A binder at this site has to cover nonpolar side chains on separate helices and a loop while accommodating the acidic and basic groups that lie among them. The target is an N-acetyltransferase domain-containing protein from Emiliania huxleyi, and the binder is a three-helix minibinder of 68 residues. All structures and outcomes here are computed, and none has been checked by experiment.

Target sequence: MSPLGTALVLLHWPLAAAALWDLRALAVRPAAPSEAPVLLSRLVRERMNPLSVDPERFLVAWDEPNGIAAFGQIRPLGSDASELASLVVEPRYRGLGVGTMLAAKLLARHRSGADSSKPLYLVTLQRTQPFYERLGFAPVSSPPTEMRLEVAAGSVVARLAAGQNLVCMSSCQHDRKSDT

Starting binder: MSINLSEEEQEKLEELFEELEEKFLELAEKGGELKDYIDAFDDAAEKYGFSREEAKAFMKFYFSLNRI

Predicted structure:
């Protein structure tokens, strides 16, 4: 028996490191007001819009040794709808299910909150559509009126950037009566 | 709401976002507050001749597209 060889295999095996990952180690909570500057900084470094940060609307996934692992929000979309937005997973946490977990927590908070009867939308690039489909979103043929400015702006930016496609999606909620 | 931009306005929009990206990265490094970002945004939007609502909508989408 070779104790030294066994220890070396365990220490540098990438699959073993992935097997130690546990989403339950992350604490999901509302963002604190004092966290607004770090949310702003992280959005900017991810090349996302910093101007709509209201910490109350954010959930943060917190990894005690390392800090913020992910964050995202649900915000008002006009008076009659809500929008899932600003979902960011920090690079070292990508591919580990953190984004799915945080989005599910955001959805759960929405369903239990004052806006639970409002339809929930998002706009994303076509390449990320499968991620949101696994969360129960589906593309819509007609964007809601409140998102038309974003769709129009996206058409201008897509023309400037070449080849980008936008998808507006809504939470299906299994054809619940809330759609009517 | 539909947005129609001339070729000149499209060039100004590109310049706006290049300037905003530089300003926002500087603020991110310094630990800037929301009001600092809003002030930088308002100054730049005015400088390039865009309404606040137009510039805000474009910025939301433009930054998302450049995340690689």
């Amino acid at each position: 028996m070779s104790p030294l060889g066994t220890a070396l295999v365990l220490l540098h095996w990438p699959l073993a490191a992935a097997a130690l990952w546990d989403l339950r180690a992350l604490a999901v909570r509302p963002a604190a007001p004092s966290e607004a500057p770090v949310l702003l900084s992280r959005l900017v470094r991810e090349r996302m819009n910093p101007l709509s940060v209201d910490p109350e609307r954010f959930l943060v996934a917190w990894d005690e040794p390392n800090g913020i692992a992910a964050f995202g929000q649900i915000r008002p979309l006009g008076s009659d709808a809500s929008e899932l937005a600003s979902l960011v997973v920090e690079p070292r946490y990508r591919g580990l299910g953190v984004g799915t977990m945080l989005a599910a927590k955001l959805l759960a908070r929405h369903r239990s909150g004052a806006d639970s009867s409002k339809p929930l939308y998002l706009v994303t690039l076509q390449r990320t559509q499968p991620f949101y489909e696994r969360l129960g979103f589906a593309p819509v043929s007609s964007p809601p009126t409140e998102m038309r400015l974003e769709v129009a702006a996206g058409s201008v930016v897509a023309r400037l950037a070449a080849g980008q496609n936008l998808v507006c999606m809504s939470s299906c909620q299994h054809d619940r009566k809330s759609d009517t | 709401m539909s947005i129609n931009l001339s070729e000149e306005e499209q060039e100004k929009l590109e310049e706006l976002f290049e300037e905003l990206e530089e300003k926002f990265l500087e603020l991110a490094e310094k630990g800037g507050e929301l009001k600092d970002y809003i002030d930088a945004f308002d100054d730049a939007a005015e400088k390039y001749g865009f309404s606040r609502e137009e510039a805000k909508a474009f910025m939301k989408f433009y930054f998302s597209l450049n995340r690689i």

In the starting model, binder helices 1 and 2 cover a patch formed by target Leu40, Val44, Pro50 and Leu51. Helix 3 and the binder's N-terminal loop lie along the target helix that carries Leu149, Ala153, Val156 and Val157. Binder Glu21 forms a salt bridge with target Arg47, and binder Lys60 pairs with target Glu83 and Glu150.

Each round makes substitutions in the reference, the best binder so far, and a design that scores above it is predicted to bind better.

## Round 1: M59V

M59V, in helix 3, scores above the starting design and becomes the reference. Methionine rests against target Asn49 and Leu51, whereas the shorter valine only grazes them, and binder Ile3 loses its contact with target Leu149. These reduced contacts do not explain the gain.

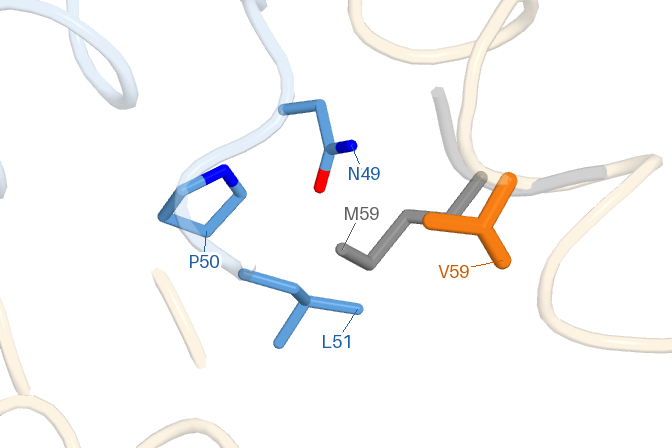
M59V beside target Asn49, Pro50 and Leu51, with the old side chain in gray, the new one in orange and target residues in blue. The close-ups each come from a single predicted structure, whose polar contacts are dashed; the text goes by what most predictions agree on, which may be fewer bonds.

## Round 2: L5V and Y37H

Together, L5V and Y37H score far below the reference and are dropped. Tyr37 in helix 2 covers target Leu40, Val44 and Pro50, while Leu5 in the N-terminal loop only brushes target Val156. The variant cannot be placed reliably on the target. A smaller, more polar ring may suit the nonpolar patch poorly, although the two effects are not separated.

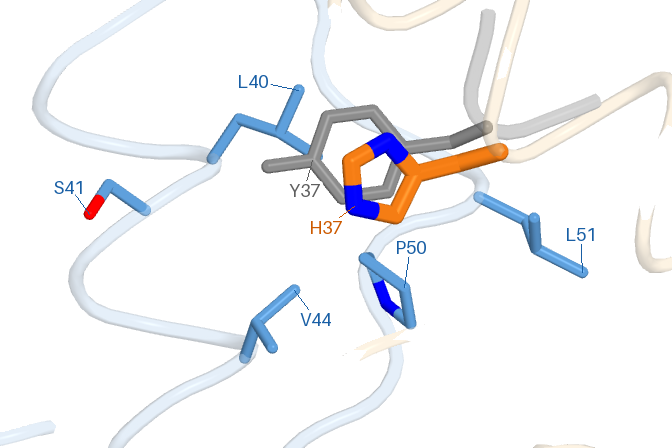
Y37H with target Leu40, Val44, Pro50 and Leu51.

## Round 3: F41H, K60E and R67M

The combination of F41H, K60E and R67M scores below the reference, which stands. His41 in helix 2 keeps the contact with target Leu51. Reversing the charge at position 60 in helix 3 gains a salt bridge to target Arg75 and a hydrogen bond to Asn49, but gives up the bridges to Glu83 and Glu150 and puts an acid near Glu83. In the binder's tail, Met67 lacks the hydrogen bonds that Arg67 makes to the target backbone at Glu46, Leu87 and Val89. Either loss could contribute.

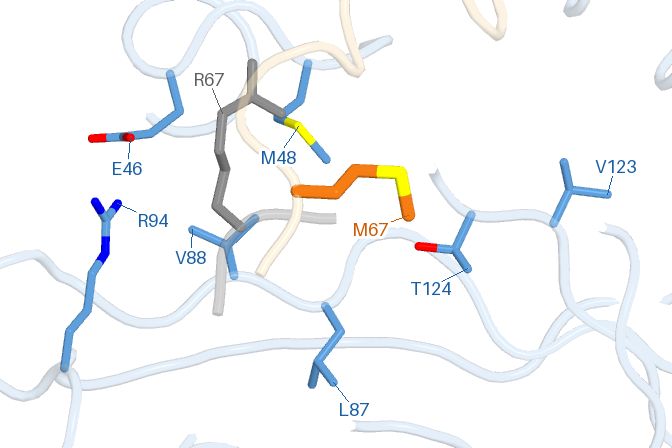
R67M among target residues including Glu46, Met48 and Leu87.

## Round 4: L34F and S64M

With L34F and S64M, the design scores far above the reference, and both are carried forward. Phe34 in helix 2 keeps leucine's contacts with target Leu40 and Leu51 and extends to Ser52 and Val53. In helix 3, Met64 trades serine's contact with target Met48 for Thr124 and Leu125, and its backbone hydrogen-bonds to that of Arg47. Both larger side chains plausibly bury more surface, but this round cannot divide the credit.

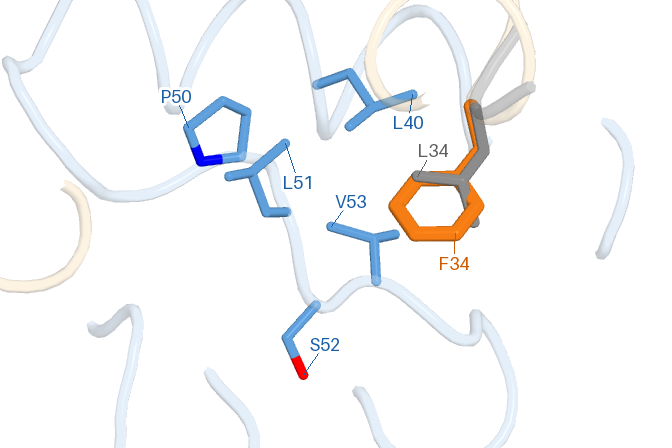
L34F with target Leu40 and the loop from Pro50 to Val53.

## Round 5: E29D and F61A

E29D with F61A scores below the reference and is set aside. Phe61 in helix 3 reaches target Val123, Glu150 and Leu166, whereas alanine meets only Ala153. Asp29 in helix 1 turns a marginal contact with target Arg45 into a salt bridge. Losing the ring's packing probably outweighs anything the new charge pair supplies.

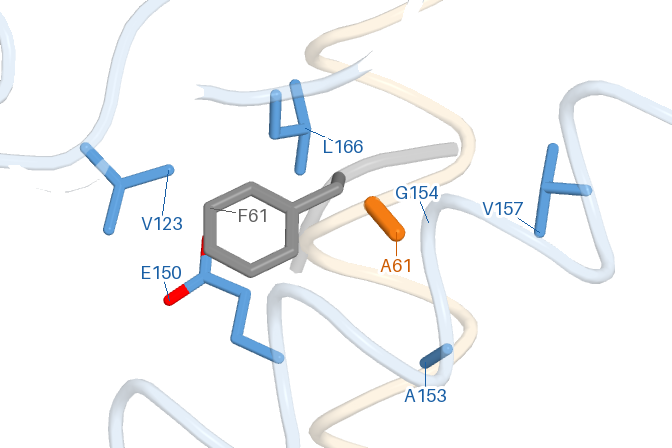
F61A with target Val123, Glu150, Ala153 and Leu166.

## Round 6: F61K

On its own, F61K scores far below the reference, so Phe61 stays. With lysine replacing the ring that lies against target Val123, Glu150 and Leu166, the model finds no dependable binding arrangement. Although Glu150 offers an opposite charge, the likely problem is the cost of burying an ammonium group beside valine and leucine.

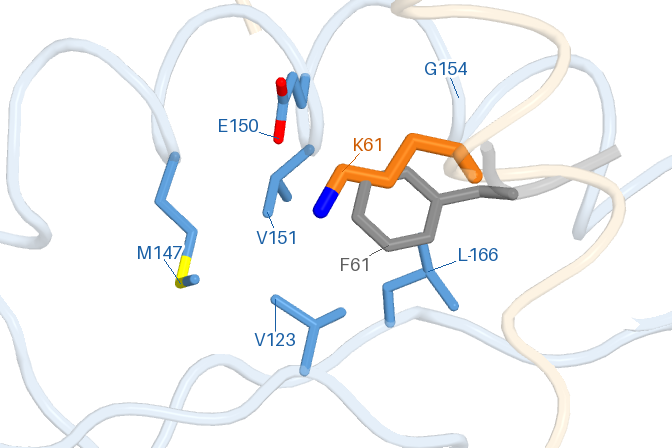
F61K with target Val123, Met147, Glu150 and Leu166.

## Round 7: E29Q

The E29Q variant scores below the reference and is not kept. Glu29 makes only glancing contact with target Arg45, and the neutral glutamine has no persistent partner. Elsewhere, the backbone hydrogen bond from binder Phe63 to target Arg47 disappears. The small local change offers no clear explanation.

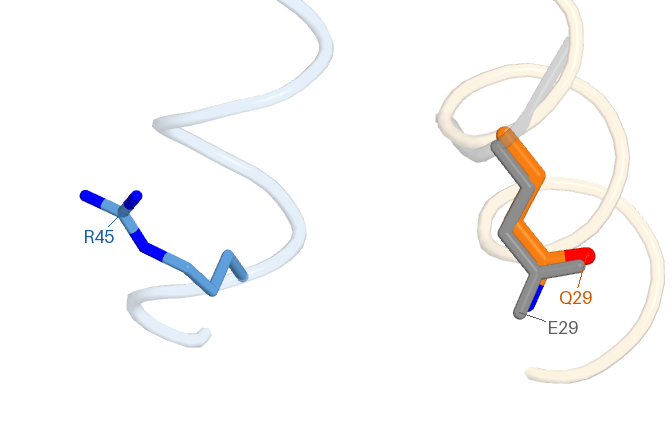
E29Q near target Arg45.

## Round 8: F41H, K56R and I68N

Introduced together, F41H, K56R and I68N score above the reference, and all three are adopted. His41 lies against target Leu51, as phenylalanine does. Arg56 in helix 3 also reaches that leucine, where lysine has no lasting contact, and binder Ile38 joins them. The binder's terminal residue 68 stays unengaged. Fuller enclosure of Leu51 may explain the gain, though no substitution is isolated.

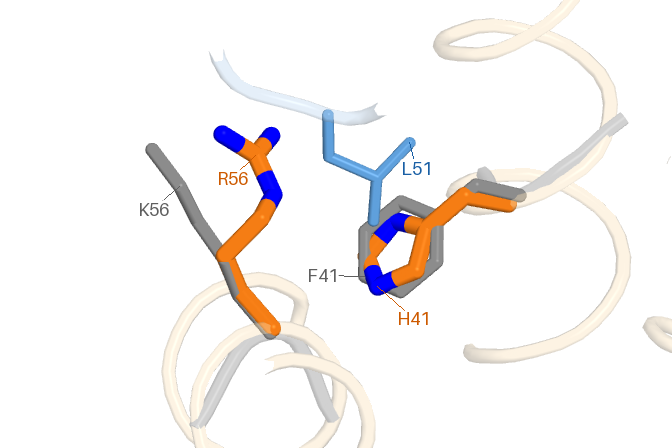
F41H and K56R around target Leu51.

## Round 9: E33I, F34S and L65W

A design carrying E33I, F34S and L65W scores below the reference and is discarded. Loop position 33 remains peripheral. Ser34 hydrogen-bonds to the backbone of target Val53 but gives up the ring's packing. At the end of helix 3, Trp65 makes a backbone hydrogen bond to target Arg47 and loses leucine's contacts with Val157, Ala158, Gln164 and Leu166. The new hydrogen bonds apparently fail to repay the lost coverage.

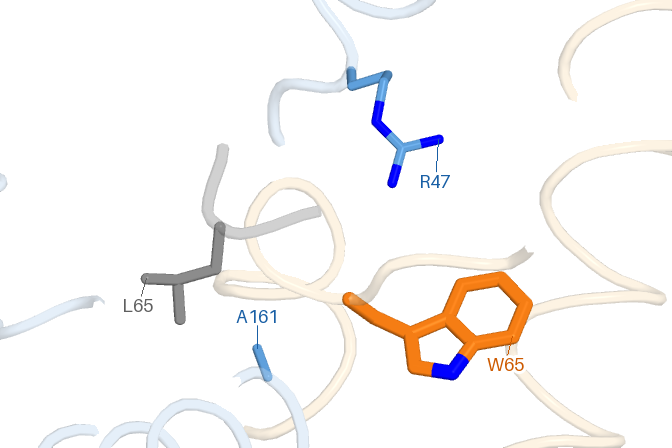
L65W near target Arg47 and Ala161, with the old binder laid onto the new pose.

## Round 10: A57E

A57E alone scores far below the reference, and alanine is retained. Both residues contact target Leu149 and Glu150 from helix 3, but glutamate brings its negative charge close to that of Glu150. Repulsion, perhaps with crowding, is the likely cause. Distant contacts also lapse, including that of binder Met64 with target Thr124.

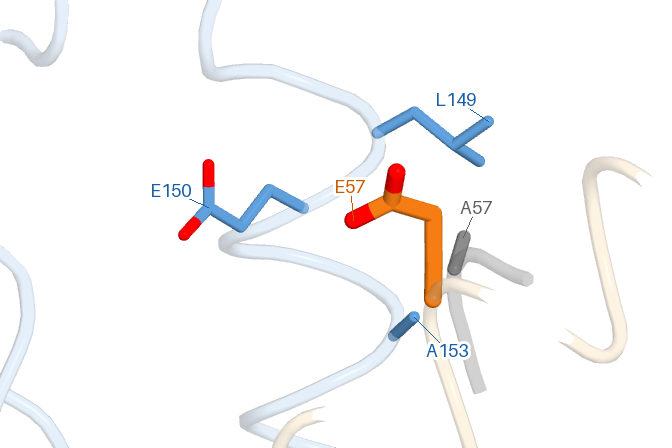
A57E with target Leu149, Glu150 and Ala153.

## Round 11: E29L

E29L scores about level with the reference, which is unchanged. Leucine gives up glutamate's faint contact with target Arg45 and finds no other partner. That contact therefore seems dispensable, and its loss is unlikely to account for the earlier glutamine result.

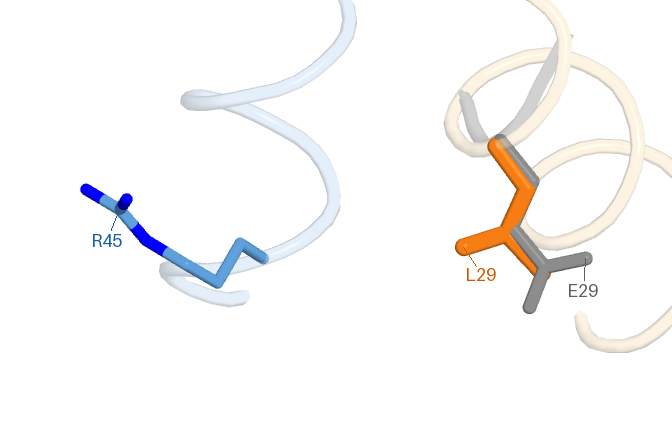
E29L near target Arg45.

## Round 12: F34L

The reversion F34L scores below the reference, so Phe34 remains. Leucine still meets target Leu40 and Leu51 but falls short of Ser52 and Val53, and binder Phe24 and Ile38 disengage from target Leu51. This single substitution shows that phenylalanine contributes in its own right, probably through its reach along the target loop.

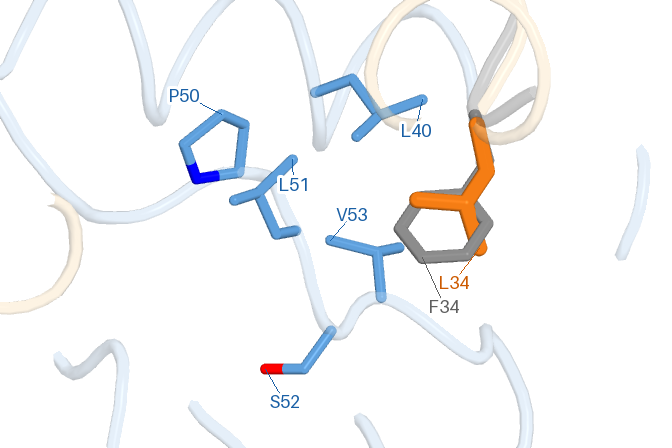
F34L with target Leu40, Leu51, Ser52 and Val53.

## Round 13: Y37M, F58I and M64L

Y37M, F58I and M64L jointly score far below the reference, and none is kept. In the reference, Tyr37 covers target Leu40, Val44 and Pro50, binder Phe58 meets target Ala153 and Val156, and binder Met64 meets target Thr124 and Leu125. The variant's placement is too uncertain to assign contacts. Since every replacement is nonpolar, shape appears to matter at one or more of these positions.

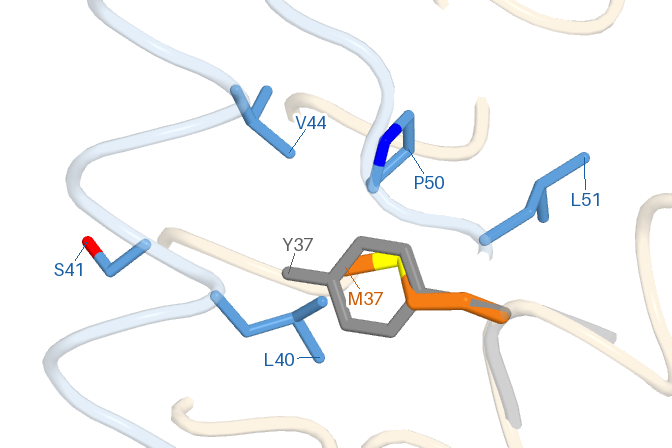
Y37M with target Leu40, Val44, Pro50 and Leu51.

## Round 14: E33I and F34L

Pairing E33I with F34L gives a design that scores below the reference and is dropped. Like glutamate, Ile33 only skims target Pro37 and Leu40. Leu34 again misses target Ser52 and Val53. The result resembles that of F34L alone, with no sign that isoleucine compensates.

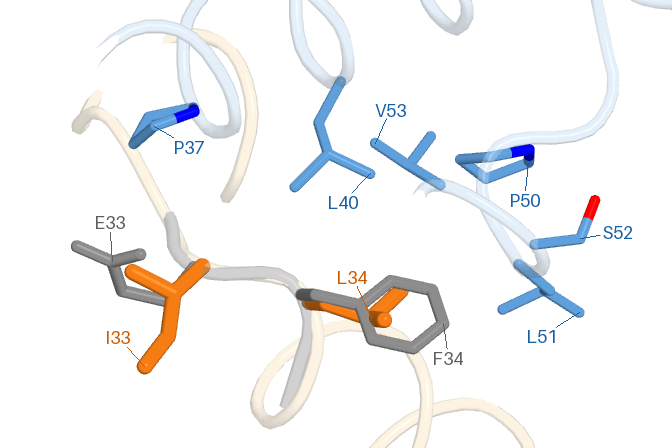
F34L and E33I with target Pro37, Leu40 and Pro50 to Val53.

## Round 15: I38Y, E53F and F61L

The set of I38Y, E53F and F61L scores far below the reference, which stands. Tyr38 in helix 2 retains target Leu51 and adds a hydrogen bond to the Ser52 backbone, while position 53 in helix 3 stays at the fringe of target Leu149. Leu61 keeps target Glu150 and Leu166 and gains Ala153 and Val157, but loses Val123. Contacts near the binder's N-terminus also rearrange. Leucine's shorter reach may matter, but its share is unresolved.

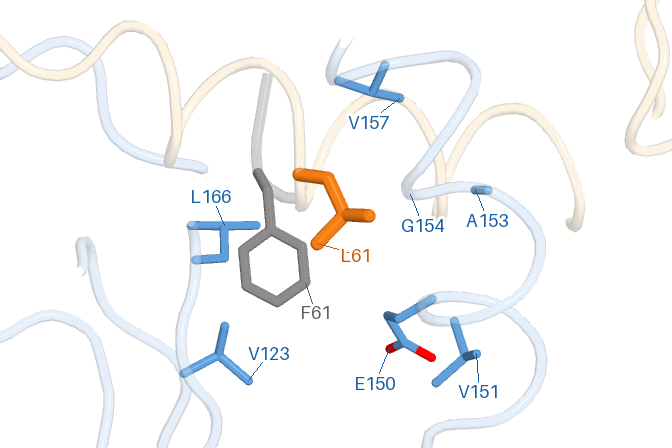
F61L with target Val123, Glu150, Ala153, Val157 and Leu166.

## Round 16: L5K

With L5K, the binder scores below the reference, and leucine is kept. Leu5 now rests on target Val156, whereas lysine holds no stable contact. Binder Met1 and Ile3 also lose target Leu149 and Ala153, respectively. A nonpolar residue here probably helps hold the N-terminal loop against the target helix.

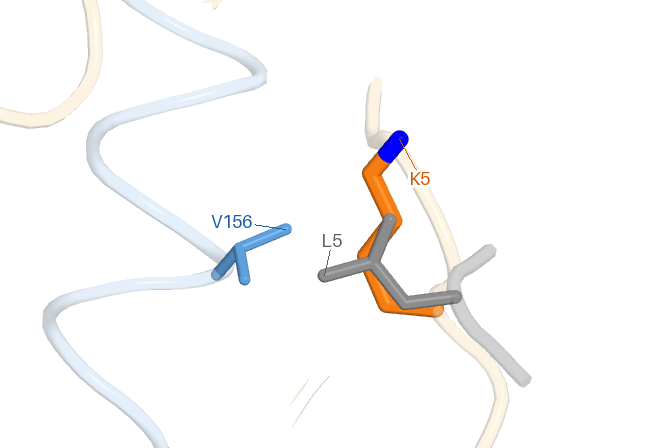
L5K beside target Val156.

## Round 17: F61L, R67Y and N68D

Combined, F61L, R67Y and N68D score far below the reference and are not carried forward. Leu61 again loses target Val123 while picking up Ala153 and Val157. Tyr67 lacks arginine's hydrogen bond to the backbone of target Glu46 and only grazes Arg47, and binder residue 68 remains free. F61L is a plausible contributor, but the design containing F61A falls less far, so the accompanying substitutions may matter too.

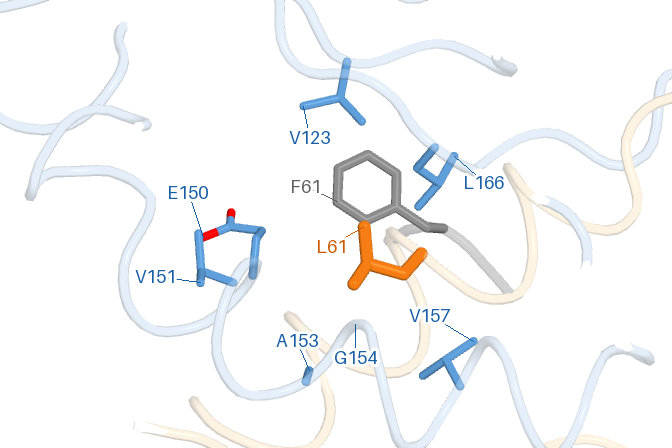
F61L amid target Val123, Glu150, Ala153, Val157 and Leu166.

## Round 18: F63L and N66K

F63L plus N66K scores below the reference and leaves it in place. Leu63 in helix 3 still touches target Arg47 but loses the backbone hydrogen bond to it. In the binder's tail, Lys66 loses both asparagine's backbone hydrogen bond to target Arg47 and its contact with Ala161. A looser fit around that arginine, possibly worsened by the added positive charge, may explain the decline.

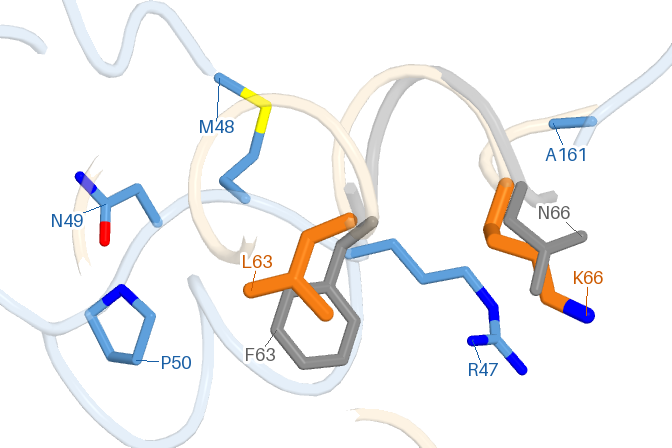
F63L and N66K with target Arg47 to Pro50 and Ala161.

## The resulting design

The best design overall is the one from round 8, which carries L34F, F41H, K56R, M59V, S64M and I68N. It scores far above the starting binder, and its interface is predicted with confidence.

Final binder: MSINLSEEEQEKLEELFEELEEKFLELAEKGGEFKDYIDAHDDAAEKYGFSREEARAFVKFYFMLNRN

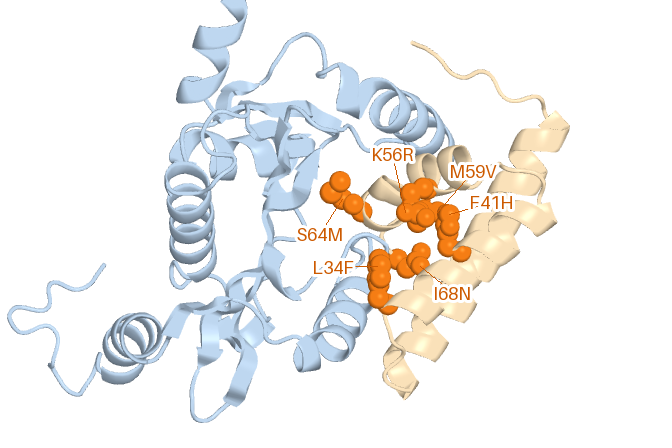
The final complex, with the target in pale blue, the binder in pale orange and side chains that differ from the start as orange spheres.

## What the predictions favor

The predictions favor broad coverage of both nonpolar regions of the target. Around target Leu40, Val44 and the loop from Pro50 to Val53, phenylalanine outperforms leucine at binder position 34, and binder Phe24, Ile38, His41, Arg56 and Val59 help surround target Leu51. Binder Tyr37 also appears important, although it is only ever replaced alongside other residues.

Along the target helix bearing Glu150 and its neighboring strands, the models prefer a binder with phenylalanine at 61, a small uncharged residue at 57 and a nonpolar one such as leucine at 5. Binder Met64, which reaches target Thr124 and Leu125, is supported only by combined substitutions. The same holds for binder Phe58, the salt bridges of Lys60, and the hydrogen bonds from Phe63, Asn66 and Arg67 to target Glu46 and Arg47.

The clearest things to avoid in the binder are an acid at 57, lysine at 61 or 5, and smaller replacements for the aromatic rings at 34, 37 and 61. The peripheral positions 29 and 33 show no benefit from the changes tried. Designs that gain a hydrogen bond or salt bridge while surrendering nonpolar packing are predicted to bind less well.